Interviewer: An arginine stands out on one strand of this target, a cold-shock protein from an Acetobacteraceae bacterium, and our 92-residue minibinder starts right against it.

The target: MTHKFQIGQAVHLMPGRQDGNTPAGAYTIQRQLPIEGRNVQYRVKNTRDGHERVVPEGQLSAQAGSGWPGG

The starting binder: SKIILNVDARVLKSGRIRVTVYQPPKGSSVDRKLASAIIPRKLLKSELRKLFRKVERKLGIKVSEREFERVYRRVAKLKNGDERLIRIEVEN

How do they meet?

Designer: That arginine is the target's Arg31. A binder loop runs along it and on to Pro34, while another binder strand lies by target residues Glu52 to Val54. Every structure and binding outcome here is computed rather than measured. Each round is compared with the parent sequence, the best design so far.

Interviewer: Does P24R compromise binding?

Designer: Yes, it's predicted to. The binder's loop residue Pro24 rests against the target's Arg31, and with arginine there, no reliable complex emerges. Like charges or a looser loop might be responsible.

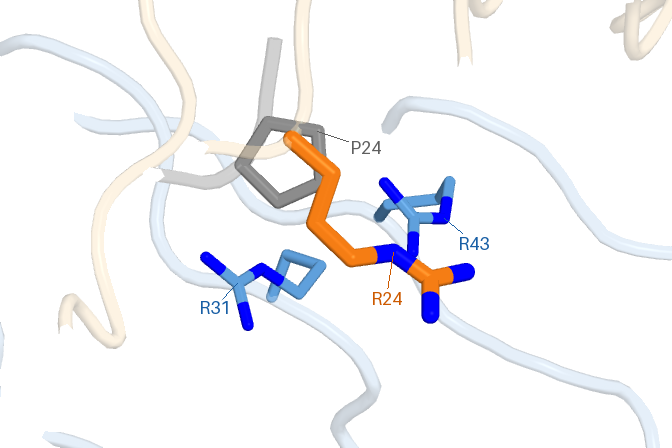
P24R near the target's Arg31 and Arg43, with the old side chain gray, the new one orange and target residues blue. These views use one predicted model apiece and draw its polar contacts as dashes; some don't hold up in repeat predictions, and the text doesn't count them.

Interviewer: Does R10K improve binding, or is it a liability?

Designer: It improves predicted binding. Arg10, on the binder's first strand, hydrogen-bonds to the target's Val54 backbone, whereas lysine only grazes the target's Asp19. The gain may be indirect: binder Asn6 now meets target Arg43, binder Glu83 meets target Arg53, and an unfavorable approach of binder Arg87 to Arg43 disappears. Lys10 stays.

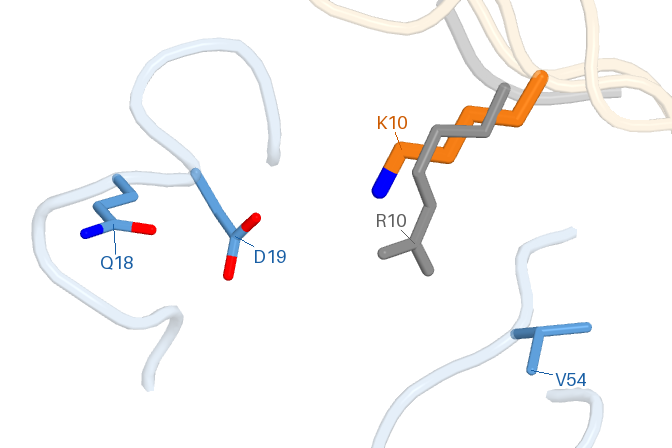
R10K with the target's Gln18, Asp19 and Val54.

Interviewer: What's your best estimate for P24R on this new parent?

Designer: It weakens binding greatly, by this estimate. Pro24 now only brushes the target's Arg31, yet replacing it again leaves the binder without a dependable placement.

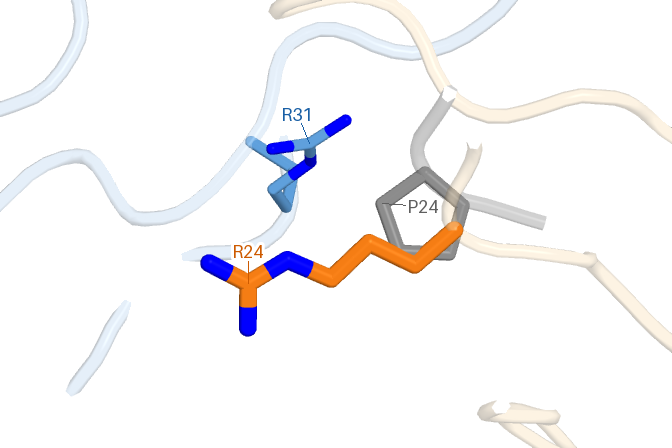
P24R beside the target's Arg31.

Interviewer: Do D8G and V30I together compromise binding?

Designer: Yes, severely, in the prediction. On the binder's first strand, Asp8 skims the target's Val54; in its loop, Val30 nestles against the target's Gln32 and Pro34. The variant has no convincing pose. Glycine could loosen the strand or isoleucine crowd the loop, but I can't separate them.

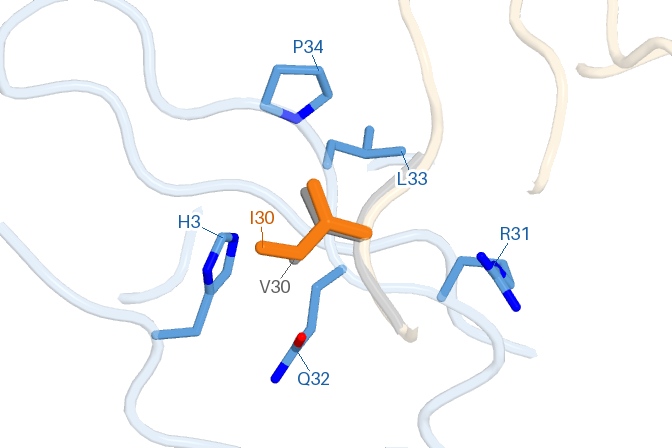
V30I among the target's His3, Gln32, Leu33 and Pro34.

Interviewer: Are K13S and D31L a help or a liability?

Designer: A large predicted liability, with no trustworthy complex. The binder's loop residue Lys13 hardly reaches the target's Gln18, but its Asp31 forms salt bridges with the target's Arg31 and Arg43. Leucine cannot pair with those charges, so I suspect that swap, though it isn't tested alone.

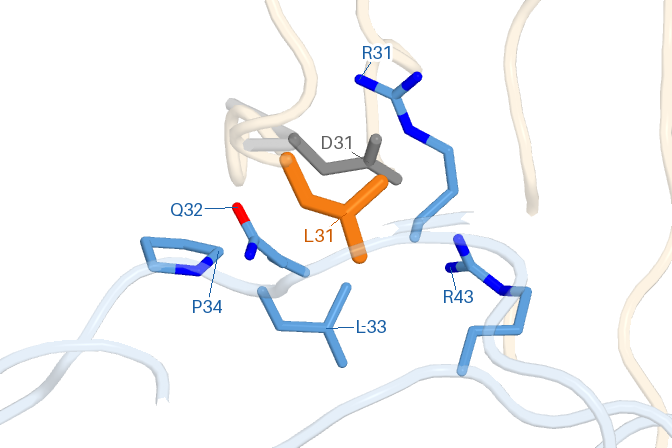
D31L, laid onto the earlier design's pose, near the target's Arg31, Gln32 and Arg43.

Interviewer: Would you estimate that Y22I strengthens, weakens or preserves binding?

Designer: Weakens it sharply, by this estimate. Tyr22, on the binder's second strand, lies against the target's Leu33 and Pro34. Isoleucine yields no settled pose, perhaps because it cannot cover that hydrophobic patch as a broad ring does.

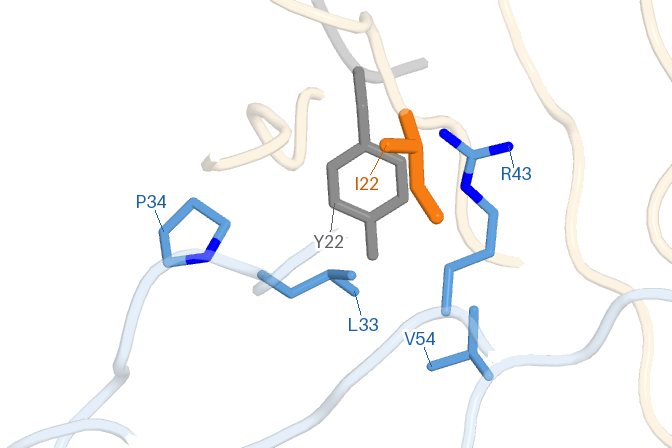
Y22I by the target's Leu33 and Pro34.

Interviewer: Does S29Y compromise binding?

Designer: Yes, heavily, as modelled. The binder's loop residue Ser29 touches the target's Ile7 and hydrogen-bonds to its Arg31 through the backbone, and to its Gln32 through both backbone and side chain. With tyrosine the pose becomes uncertain; the ring is probably too bulky.

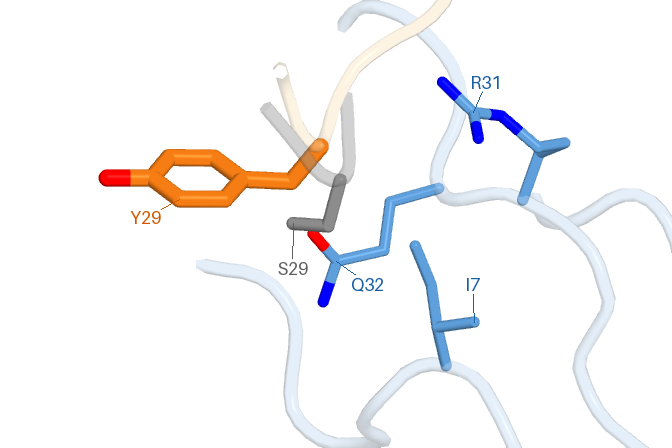
S29Y with the target's Ile7, Arg31 and Gln32.

Interviewer: Does L85S improve binding or hurt it?

Designer: It's predicted to improve it. Leu85, on the binder's fourth strand, leans on the target's Arg43 and Glu52. Serine keeps both contacts and adds a backbone-to-backbone hydrogen bond with Glu52. Binder Asp8 also gains a salt bridge to Arg43, and binder Arg84 bonds to the target's His51. A small polar residue may let these strands settle together. Ser85 is carried forward.

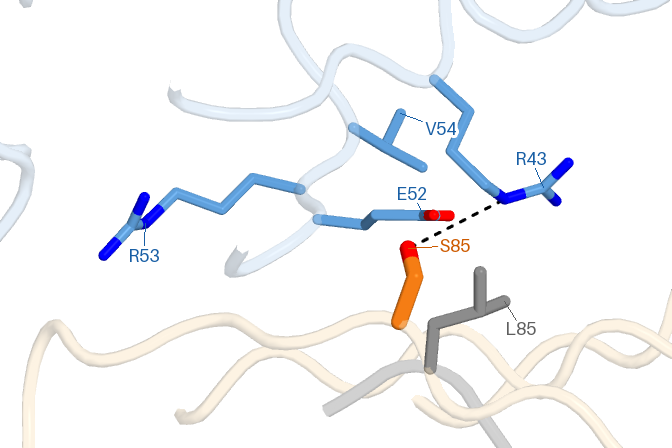
L85S facing the target's Arg43, Glu52, Arg53 and Val54.

Interviewer: Your best estimate for N80I with E83S?

Designer: They strengthen binding greatly, by this estimate. Binder loop position 80 keeps its backbone hydrogen bond to the target's Asn21. On the fourth strand, Glu83 only skirts target residues 52 to 54, while serine makes a backbone hydrogen bond to Arg53. Binder Asp82 loses its bond to Asn21, but binder Lys79 now touches that residue, and binder Gly81 bonds to the target's Thr22. The credit belongs to the pair, and both stay.

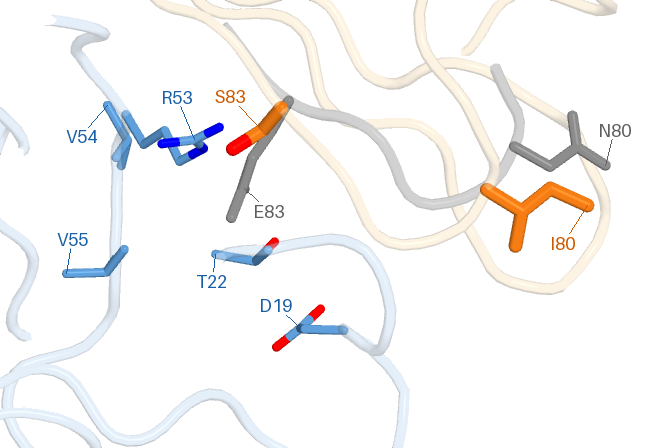
N80I and E83S near the target's Asp19, Thr22, Arg53 and Val54.

Interviewer: Do V7P and S29N compromise binding?

Designer: No, the prediction roughly matches the parent sequence, which stays. Binder strand position 7 makes no lasting target contact either way. Asn29 loses serine's side-chain bond to the target's Gln32 and the backbone bond to its Arg31. Binder Asp8 gains a bond to the target's Val54 backbone, possibly compensating.

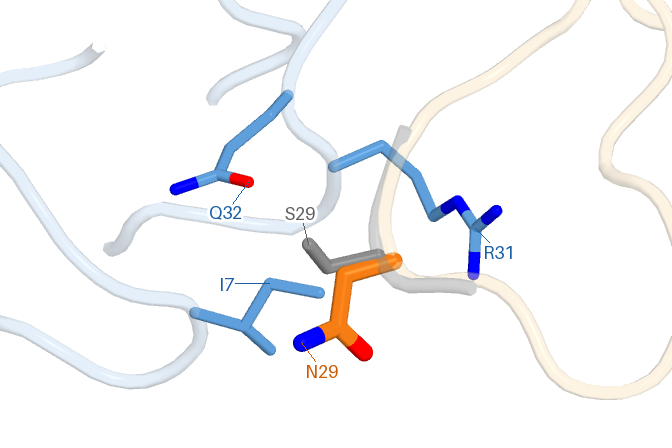
S29N beside the target's Ile7, Arg31 and Gln32.

Interviewer: Is G27N with S29N an improvement or a liability?

Designer: A large liability, as computed. Asn29 keeps the backbone bonds but again lacks the side-chain bond to the target's Gln32. Binder loop position 27 has no steady target contact before or after, so any effect there may come through loop shape.

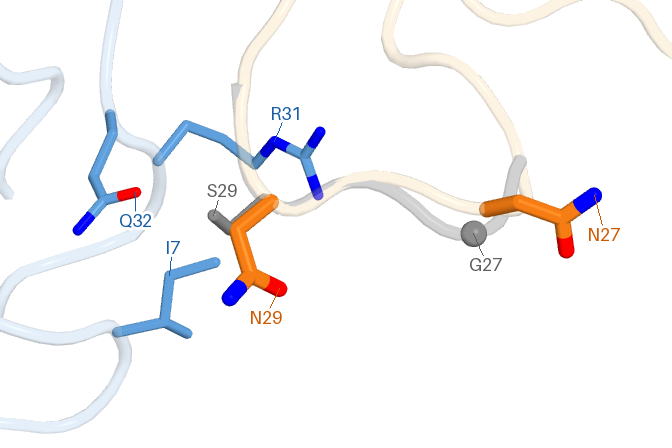
G27N and S29N near the target's Ile7, Arg31 and Gln32.

Interviewer: And your estimate for S29N alone?

Designer: It weakens predicted binding. The same side-chain bond to the target's Gln32 goes, suggesting serine's short hydroxyl fits better than a longer amide. The drop is smaller than last round's, so G27N seems to add a cost of its own.

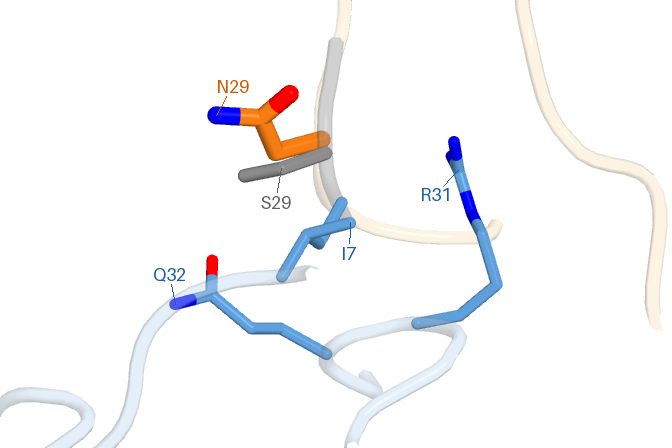
S29N with the target's Ile7, Arg31 and Gln32.

Interviewer: Does S85V compromise binding?

Designer: Yes, it's expected to. Valine keeps serine's contacts, including the backbone bond to the target's Glu52, and also touches its Arg53, while binder Lys13 leaves target Gln18. Those contacts explain little. Since serine also beats leucine, this charged patch may prefer a small polar neighbor.

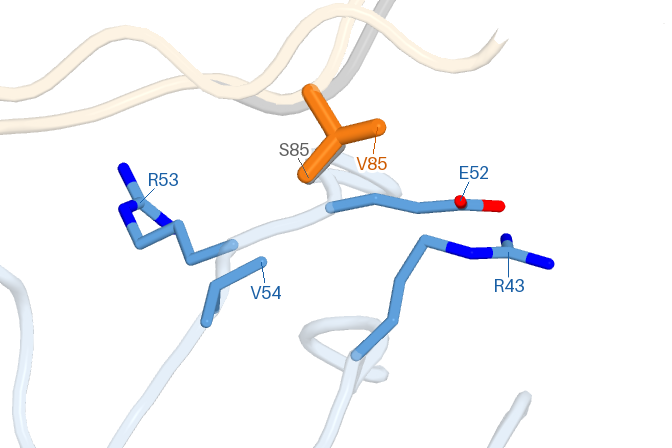
S85V against the target's Arg43, Glu52 and Arg53.

Interviewer: Do S29P and S85A help or hurt?

Designer: They hurt predicted binding. Pro29 retains the backbone bonds and rests on the target's Gln32, but loses the side-chain hydrogen bond. Ala85 keeps serine's contacts. Each swap removes a hydroxyl, and either could be responsible.

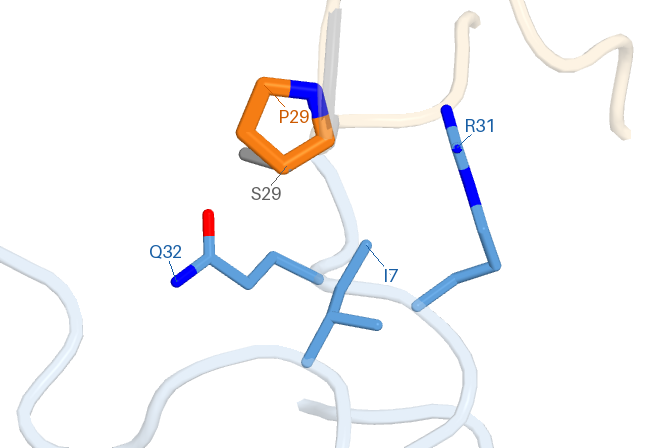
S29P by the target's Ile7, Arg31 and Gln32.

Interviewer: What do you estimate for V30A?

Designer: Weaker binding, by this estimate. The binder's Val30 sits snugly against the target's Gln32, Leu33 and Pro34, which alanine scarcely reaches. Neighboring Ser29 also loses its hold on the target's Ile7 and Gln32, so valine's bulk appears to seat the loop.

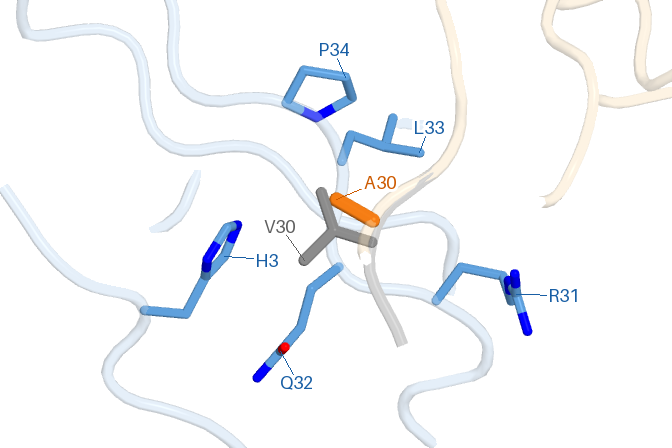
V30A among the target's Gln32, Leu33 and Pro34.

Interviewer: Do D8S and P24R compromise binding?

Designer: No, they're a predicted improvement, and both are kept. Ser8 gives up aspartate's salt bridge to the target's Arg43 and only grazes its Val54. Arg24 lies against the target's Arg31 despite their like charges, and binder Ser29 loses its backbone bond there. The contacts don't explain the gain. P24R fares badly in earlier parents, so D8S or the intervening swaps may make it tolerable.

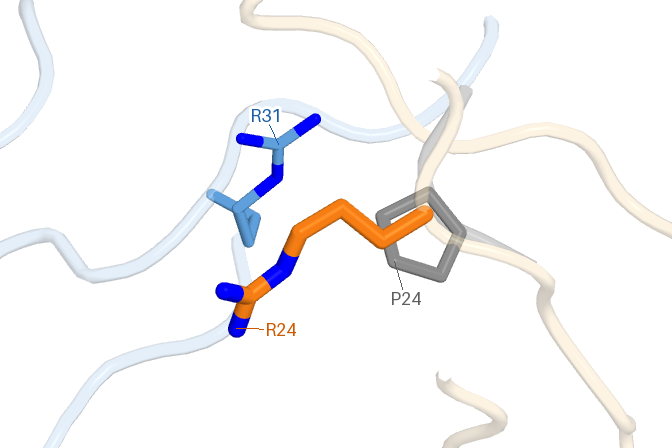
P24R next to the target's Arg31.

Interviewer: Is S8Y with S29T an improvement or a liability?

Designer: A large predicted liability. Tyr8 gains packing and a hydrogen bond at the target's Val54, and Thr29 keeps serine's contacts. But binder Gly81 loses its backbone pairing with the target's Thr22. Added bulk at either position might shift the binder.

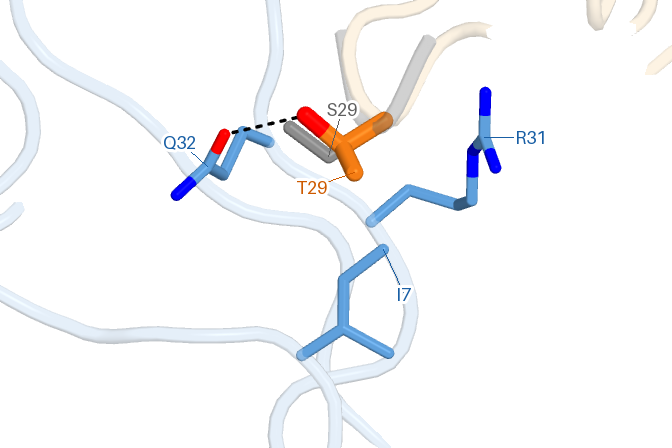
S29T beside the target's Ile7, Arg31 and Gln32.

Interviewer: Which design comes out best?

Designer: The one carrying D8S, R10K, P24R, N80I, E83S and L85S. Its predicted binding is far better than the start's, with a confidently modelled interface.

Its sequence: SKIILNVSAKVLKSGRIRVTVYQRPKGSSVDRKLASAIIPRKLLKSELRKLFRKVERKLGIKVSEREFERVYRRVAKLKIGDSRSIRIEVEN

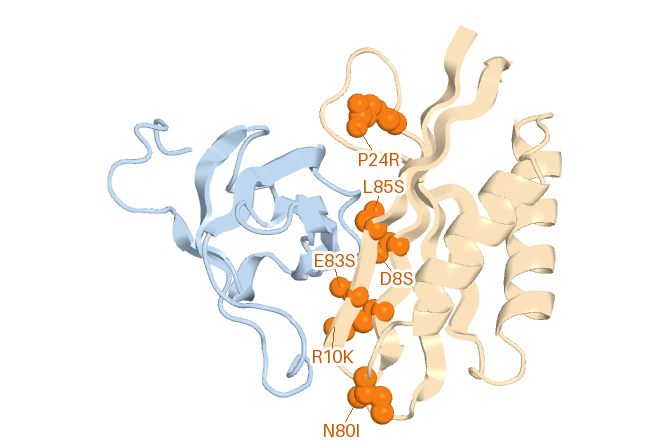
The final complex, with the target pale blue, the binder pale orange and side chains that differ from the start as orange spheres.

Interviewer: So what does this target want from a binder?

Designer: The predictions favor a close-fitting loop along target residues Arg31 to Pro34. On the binder, that means Ser29's small hydroxyl for Gln32, Val30's moderate hydrophobic bulk, and Asp31's negative charge for Arg31 and Arg43, with aromatic Tyr22 covering Leu33 and Pro34.

They also favor backbone hydrogen bonds from binder residues 80 to 85 to the target's Asn21, Thr22, Glu52 and Arg53, with serine at 85 and the Ile80 and Ser83 pair. Binder Lys10 ends up in a salt bridge with target Asp19.

They argue against enlarging binder position 29, shrinking 30, removing the ring at 22 or putting leucine or valine at 85, and more tentatively against replacing Gly27 or Asp31. Arg24 is favored only alongside Ser8 in the later parent, so it shouldn't be copied alone.